# Designing a minibinder for NifQ

The target is the nitrogen fixation protein NifQ from Mesorhizobium.

Target sequence: MFSVKRRRRLTRFDQHALSCILLRALDEIDAGTGTATEATGLSRAELREMLTYGFPHINISAFALARAADPEPNVEEQQLRDLLLAHARPCDPVSASFAKIIAHRAMRTHCLWQDLGLFDRDELSRLLAIHFPTLVSSAENIGLKKSCLSKGLQGPRCFNSRAPGGPTATSPAGKR

Starting binder: MQELLNKIEEALLKAADGEESVASLLRKYFEIQFPQADPKSEAKFLLALNVRLFAVNPDQPAFKSIDDIRRFIEEN

Modelled complex:
């Protein structure tokens, strides 16, 4: 699924955003609250391919893919997936992966950018603008957007507006 | 591992204020204590470091491996 061309197109921002998401997945695996596929919304094959091309020196056994089931999106998640895929940059497997991840994690929390492990709402807006450039200009973009994606973009209601991104199970401010 | 990452995060906030270079900070913490860690702990460390480095300086190149970090420390 991912090609050699995909490796040439993985930007530093894309690596950052994927790192944030993968770190959230590893935290959920450690907490026993989900598998790698349940955390990302990607299949085992999709995760393996992304890790091989974007993170080749990370030992894939860290994600315990052999014990993970492939995702089974419900109707709401599938609708958001389809909306994002319809507006994704053509011929860009990275955008397709982000569509599936975003649709999946949008079902789980009130604050999408924080749930993805991003630094702030602006990074989520940037990610959406890069990978789904026709989404904002589309008259059809408001269907599922209001409940899931807009919550992530409207943002100031998120409880943890951290300057540094990334998940922290314990607040570092109190430990040092 | 988590304790090391917490110390690095605090130091990176200081580096963002221009008090210390990224290379000097990594040399301090990486030479003192990098755990002999299983694959998951190493993956979490690498990902967590790169996320924090991007927050400090979006132009900072992402490290692709532990060896990449060692080479960066040696060259700087």

All structures and outcomes here are computed predictions, plausible but untested by experiment.

## 1. What's the predicted binding verdict on A48Y/V51S?

Unfavorable: weaker modelled binding than the starting design. On binder helix 3, Y48 touches the target's L23 just as alanine does. V51 packs against the target's H16, S19, C20 and F119, whereas serine only hydrogen-bonds to H16. Lost nonpolar packing is a likely cost, though the mutations are not tested separately.

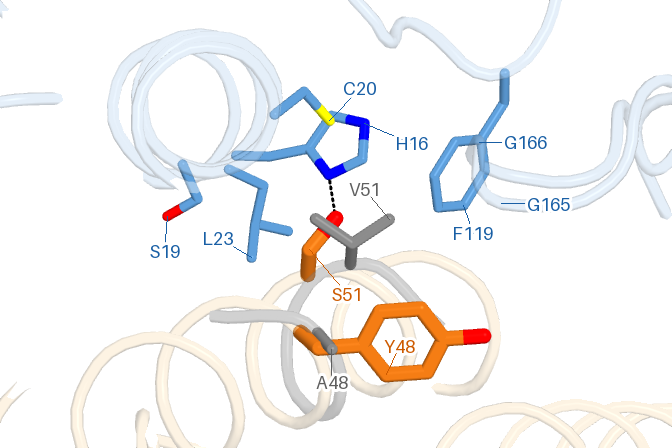
V51S and A48Y near the target's H16, S19, C20, L23 and F119, with old side chains gray, new ones orange and target residues blue. Only one of the repeated predictions is pictured each time, with dashes for its possible hydrogen bonds; the description keeps to bonds found in a majority of the models.

## 2. Is predicted binding lower or higher after L46F/L47R?

Far lower, and the mutant cannot be placed reliably on the target. Originally, binder L46 touches the target's I58, while L47 nestles among S19, L22, L23, F55 and I58. A charged arginine probably suits that oily patch poorly, although F46 may contribute.

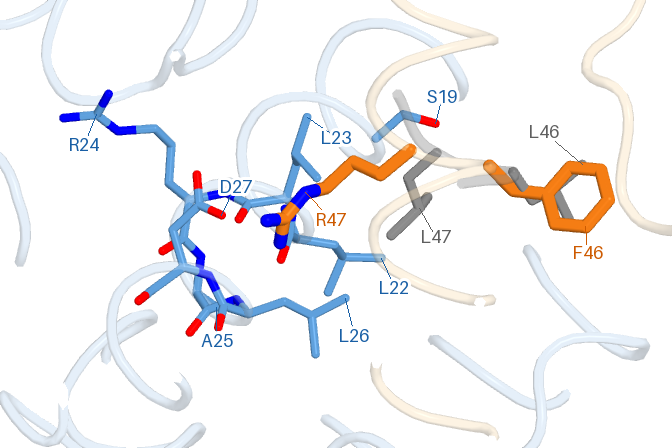
L47R and L46F laid onto the earlier pose, near the target's S19, L22, L23 and L26.

## 3. Up, down or flat: where does L47F take predicted binding?

Down. The binder adopts a different pose, in which F47 keeps the target's L22 and I58 but trades S19, L23 and F55 for L26, L51 and F63. The ring is still hydrophobic, so shape seems to matter here too.

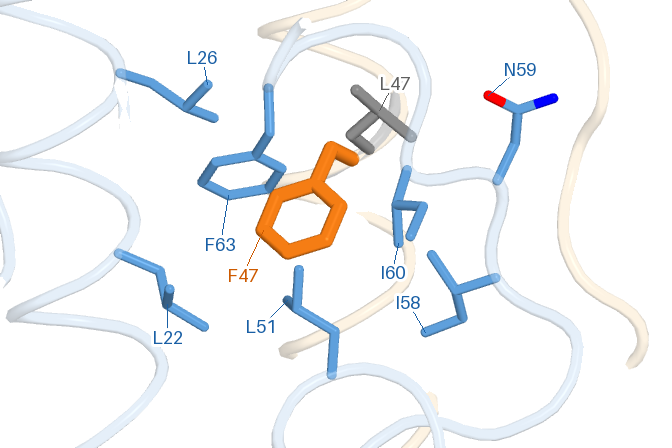
L47F with the old binder laid onto the new pose, among the target's L22, L26, L51, I58 and F63.

## 4. Does E10A/A43E show enhanced predicted affinity over the running best?

No, it is greatly diminished, with no dependable pose. E10, on binder helix 1, has no lasting target contact, while A43 on helix 3 grazes the target's L26, I58 and A62. Glutamate may be too large and polar for that spot, but E10A could share the blame.

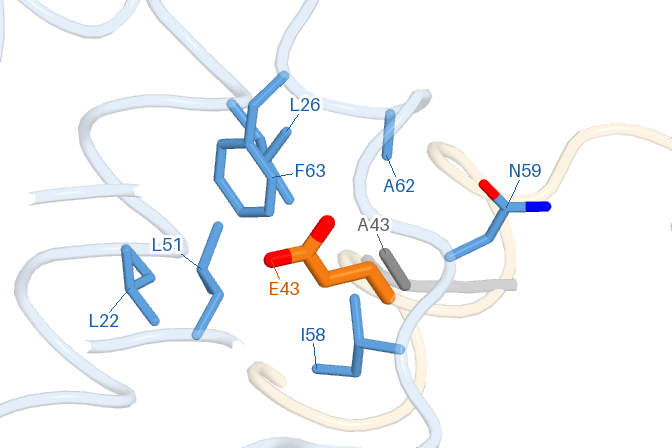
A43E laid onto the earlier pose, near the target's L26, I58 and A62.

## 5. Tighter or looser modelled binding after V51L?

Much looser. The binder docks differently: L51 leaves the target's H16, C20 and F119 for L22, L23, F55 and I58, with a backbone hydrogen bond to S19. That is the patch binder L47 normally fills. Leucine branches farther from the backbone than valine and perhaps fits the original site badly.

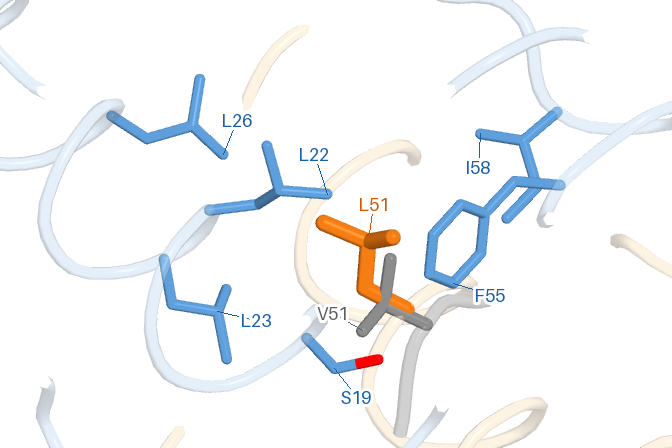
V51L with the old binder laid onto the new pose, beside the target's S19, L22, L23, F55 and I58.

## 6. Is F54Y/Q60F predicted to give the target a stronger partner?

Yes, a stronger one in the model, and it becomes the running best. On binder helix 3, Y54 keeps phenylalanine's packing against the target's F13 and H16 and adds R12. In the following loop, F60 only brushes R12, as glutamine does. Binder A43 also gains the target's I58. A hydroxyl-bearing ring plausibly suits this partly polar surface, but neither mutation can be credited alone.

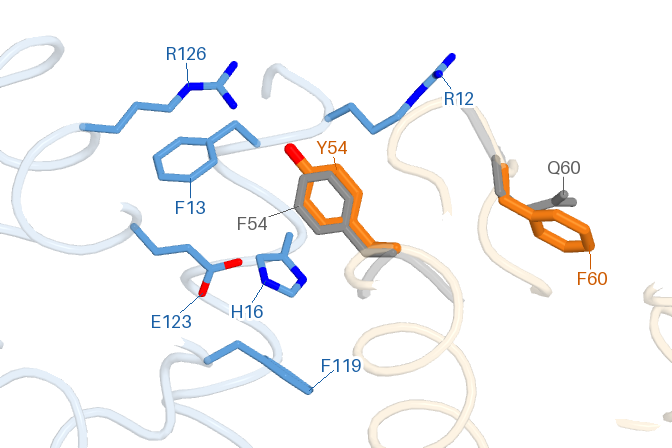
F54Y and Q60F near the target's R12, F13 and H16.

## 7. How does the predicted verdict fall for N57L?

Favorable: stronger modelled binding, so the mutation is carried forward. Neither asparagine nor leucine at this binder loop position holds a target contact. Elsewhere, binder L47 regains the target's I58, the N50 backbone hydrogen-bonds to the target's R12, and Y54 hydrogen-bonds to its R126. The effect looks indirect, perhaps through loop shape.

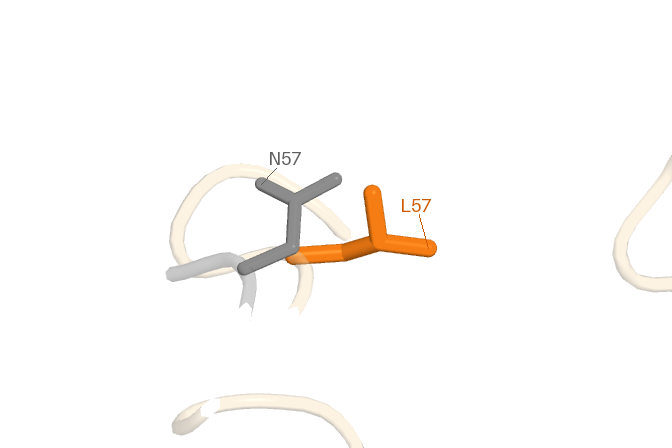
N57L, with no target residue close enough to draw.

## 8. Is computed binding lower or higher after A15G/V51I?

Higher, and both mutations join the running best. Binder loop position 15 stays off the target. I51 retains the target's H16, S19, C20 and F119 and adds L23. The pose shifts, with binder A48 losing L23 and binder A62 losing R12. Unlike leucine, isoleucine keeps valine's branching near the backbone, which may let it fill the site, though G15 could also help.

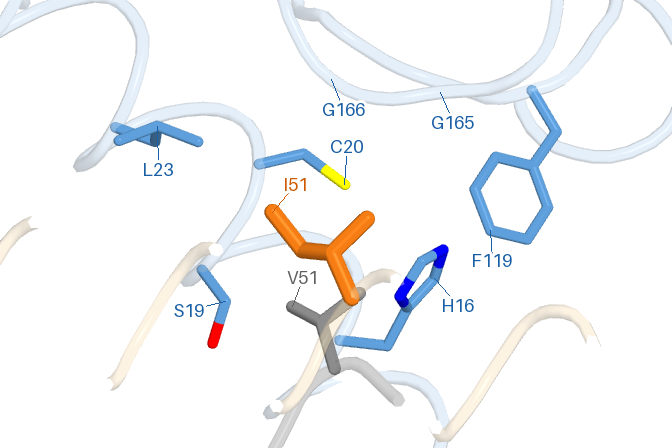
V51I among the target's H16, S19, C20, L23 and F119.

## 9. Does P39I/Y54G send predicted binding up, down or nowhere?

Sharply down. On binder helix 3, I39 touches the target's N59 and A62 as proline does, but G54 gives up the ring's packing on R12, F13 and H16. The pose shifts, and binder K40 loses the target's L26. The missing ring is the likelier cause, and glycine also tends to destabilize helices.

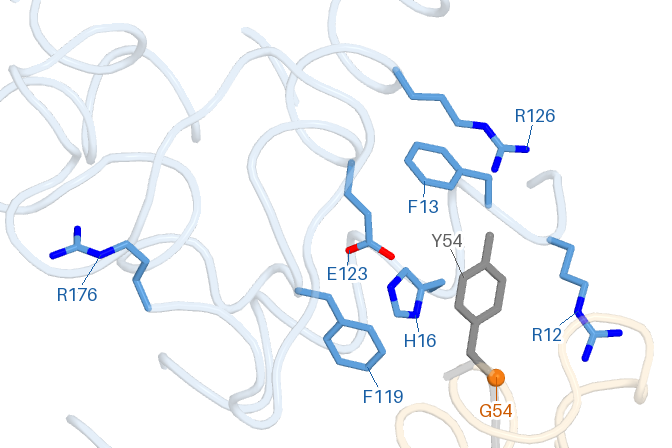
Y54G opposite the target's R12, F13 and H16.

## 10. Is predicted affinity enhanced over the running best with S65N?

No, it is heavily diminished. Binder S65, in a loop, rests on the target's H57, and asparagine loses that contact. As the pose moves, binder K40 leaves the target's L26 and A62, and L47 leaves its I58. The larger side chain may not fit here.

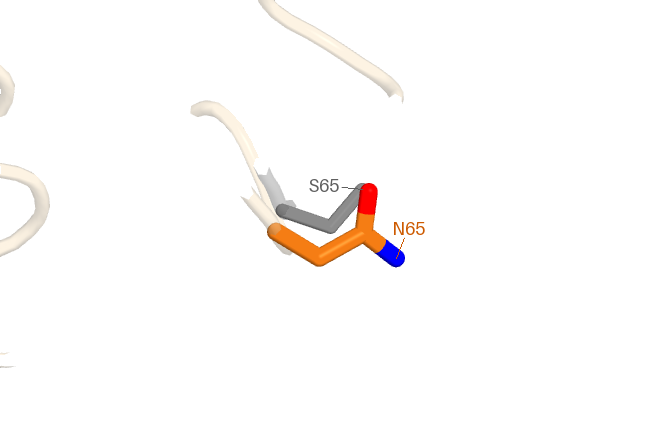
S65N with the old binder laid onto the new pose and no target residue near enough to draw.

## 11. Is the model's binding tighter or looser after P58A?

Far looser. Binder P58 only skims the target's R12, and alanine makes no steady contact. The pose shifts: binder N50 gains a hydrogen bond to the target's S19, but I51, F60 and S65 lose the target's H16, R12 and H57, respectively. Proline's rigidity probably holds this loop in a useful shape.

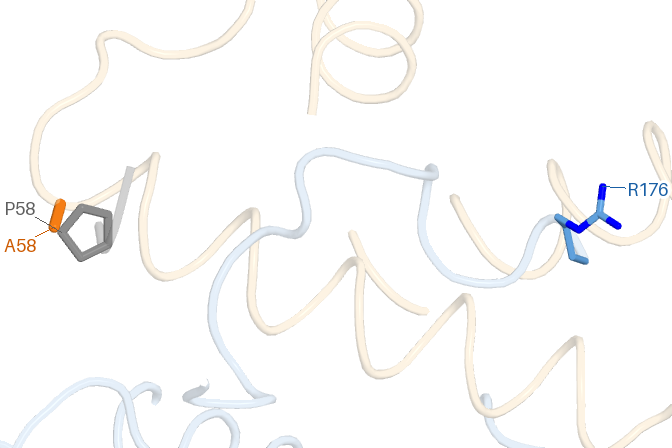
P58A with the target's R176.

## 12. Would P39W/L47R be expected to give the target a stronger partner than the running best?

No, a far weaker one in the prediction, without a trustworthy pose. Tryptophan replaces the binder proline beside the target's N59 and A62, and arginine again replaces the leucine facing L22, L23, F55 and I58. Both L47R mutants fare badly, which suggests the patch rejects charge, though neither isolates that mutation.

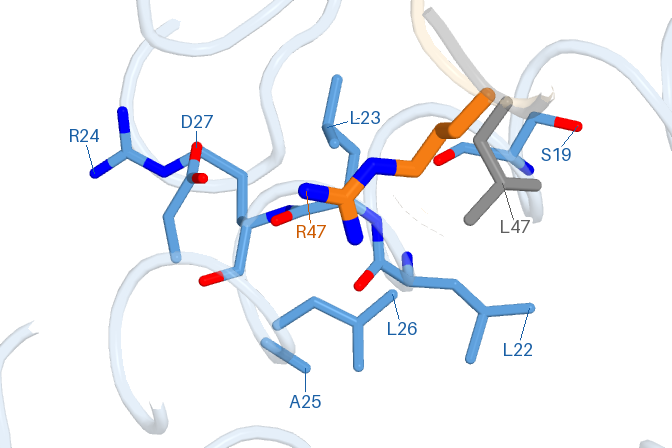
L47R laid onto the earlier pose, near the target's S19, L22, L23 and L26.

## 13. What's the computed verdict on A43K/K64Q?

Very unfavorable: much weaker predicted binding, in another pose. Binder A43 lightly touches the target's L26, I58 and A62, and loop residue K64 its H57; neither replacement keeps a steady contact. Together with the A43E mutant, this hints that position 43 has little room for a long, charged side chain.

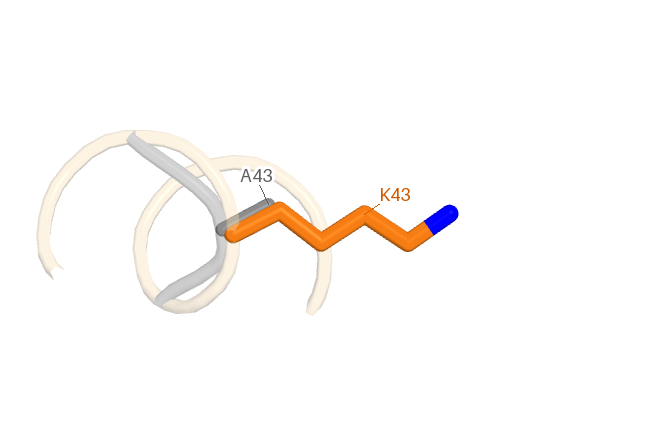
A43K with the old binder laid onto the new pose and no target residue within drawing range.

## 14. Is predicted binding lower or higher after P39I/K40L?

Lower. Binder I39 adds the target's S61 to N59 and A62. L40 still touches the target's L26 and D30, but loses A62 and lysine's salt bridge to D30. Binder L46 gains the target's H57, while S65 loses it and I51 loses H16. Extra nonpolar bulk apparently does not repay the lost charge pair.

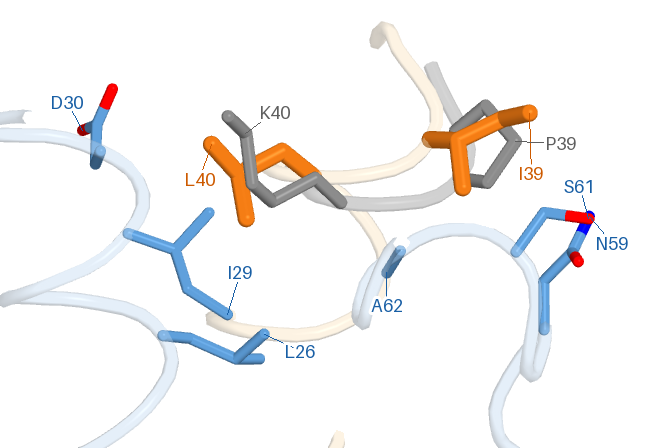
K40L and P39I near the target's L26, D30, N59, S61 and A62.

## 15. Up, down or flat for modelled binding with A62N/S65A?

Down, by a large margin. In the binder loop, N62 hydrogen-bonds to the target's R12, where alanine just grazes R12 and Q15, and A65 keeps serine's contact with H57. The pose shifts, the binder's P58 backbone bonds to R12, and I51 loses the target's H16. These contacts do not readily explain so large a drop.

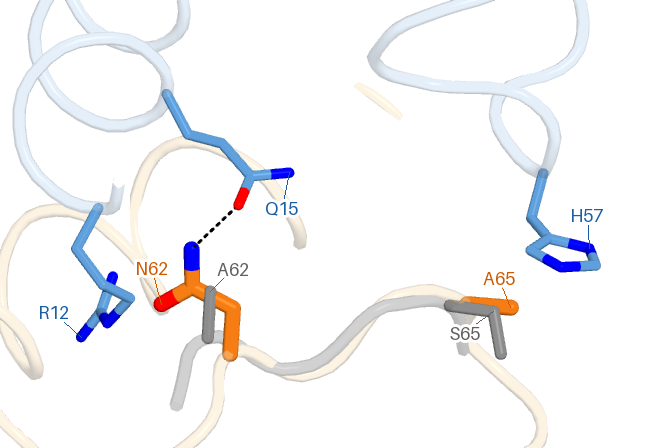
A62N and S65A near the target's R12, Q15 and H57.

## What does NifQ want from a binder?

The best design overall carries A15G/V51I/F54Y/N57L/Q60F. It is predicted to bind far better than the start, with a confidently modelled interface.

Final binder: MQELLNKIEEALLKGADGEESVASLLRKYFEIQFPQADPKSEAKFLLALNIRLYAVLPDFPAFKSIDDIRRFIEEN

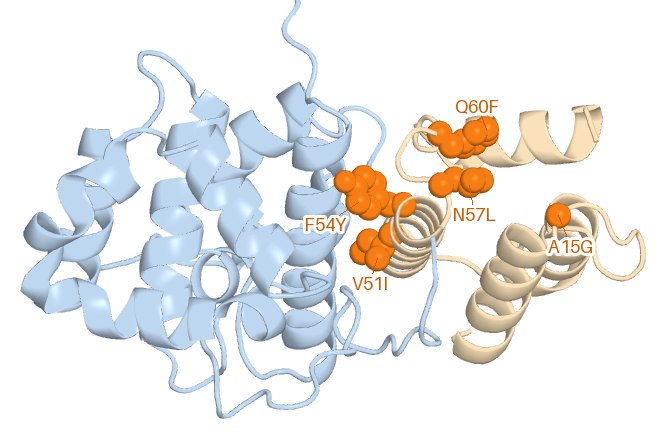
The final complex, with the target pale blue, the binder pale orange and side chains that differ from the start as orange spheres.

The predictions favor an interface carried by binder helix 3. They favor leucine at 47 against the target's L22, L23, F55 and I58, isoleucine or valine at 51 against H16, S19, C20 and F119, and an aromatic ring at 54 against F13 and H16, with tyrosine also reaching R12. Binder K40 supplies a salt bridge to the target's D30, and K44 pairs with both D27 and D30. In the binder's loop, the model prefers L57, P58 and S65, and the F60 backbone bonds to the target's R12.

On the binder, the predictions disfavor phenylalanine at 47, leucine at 51, alanine at 58 and asparagine at 65. Less certainly, because these come from paired mutations, they argue against charge at 43 or 47, serine at 51, and giving up P39, K40 or the ring at 54.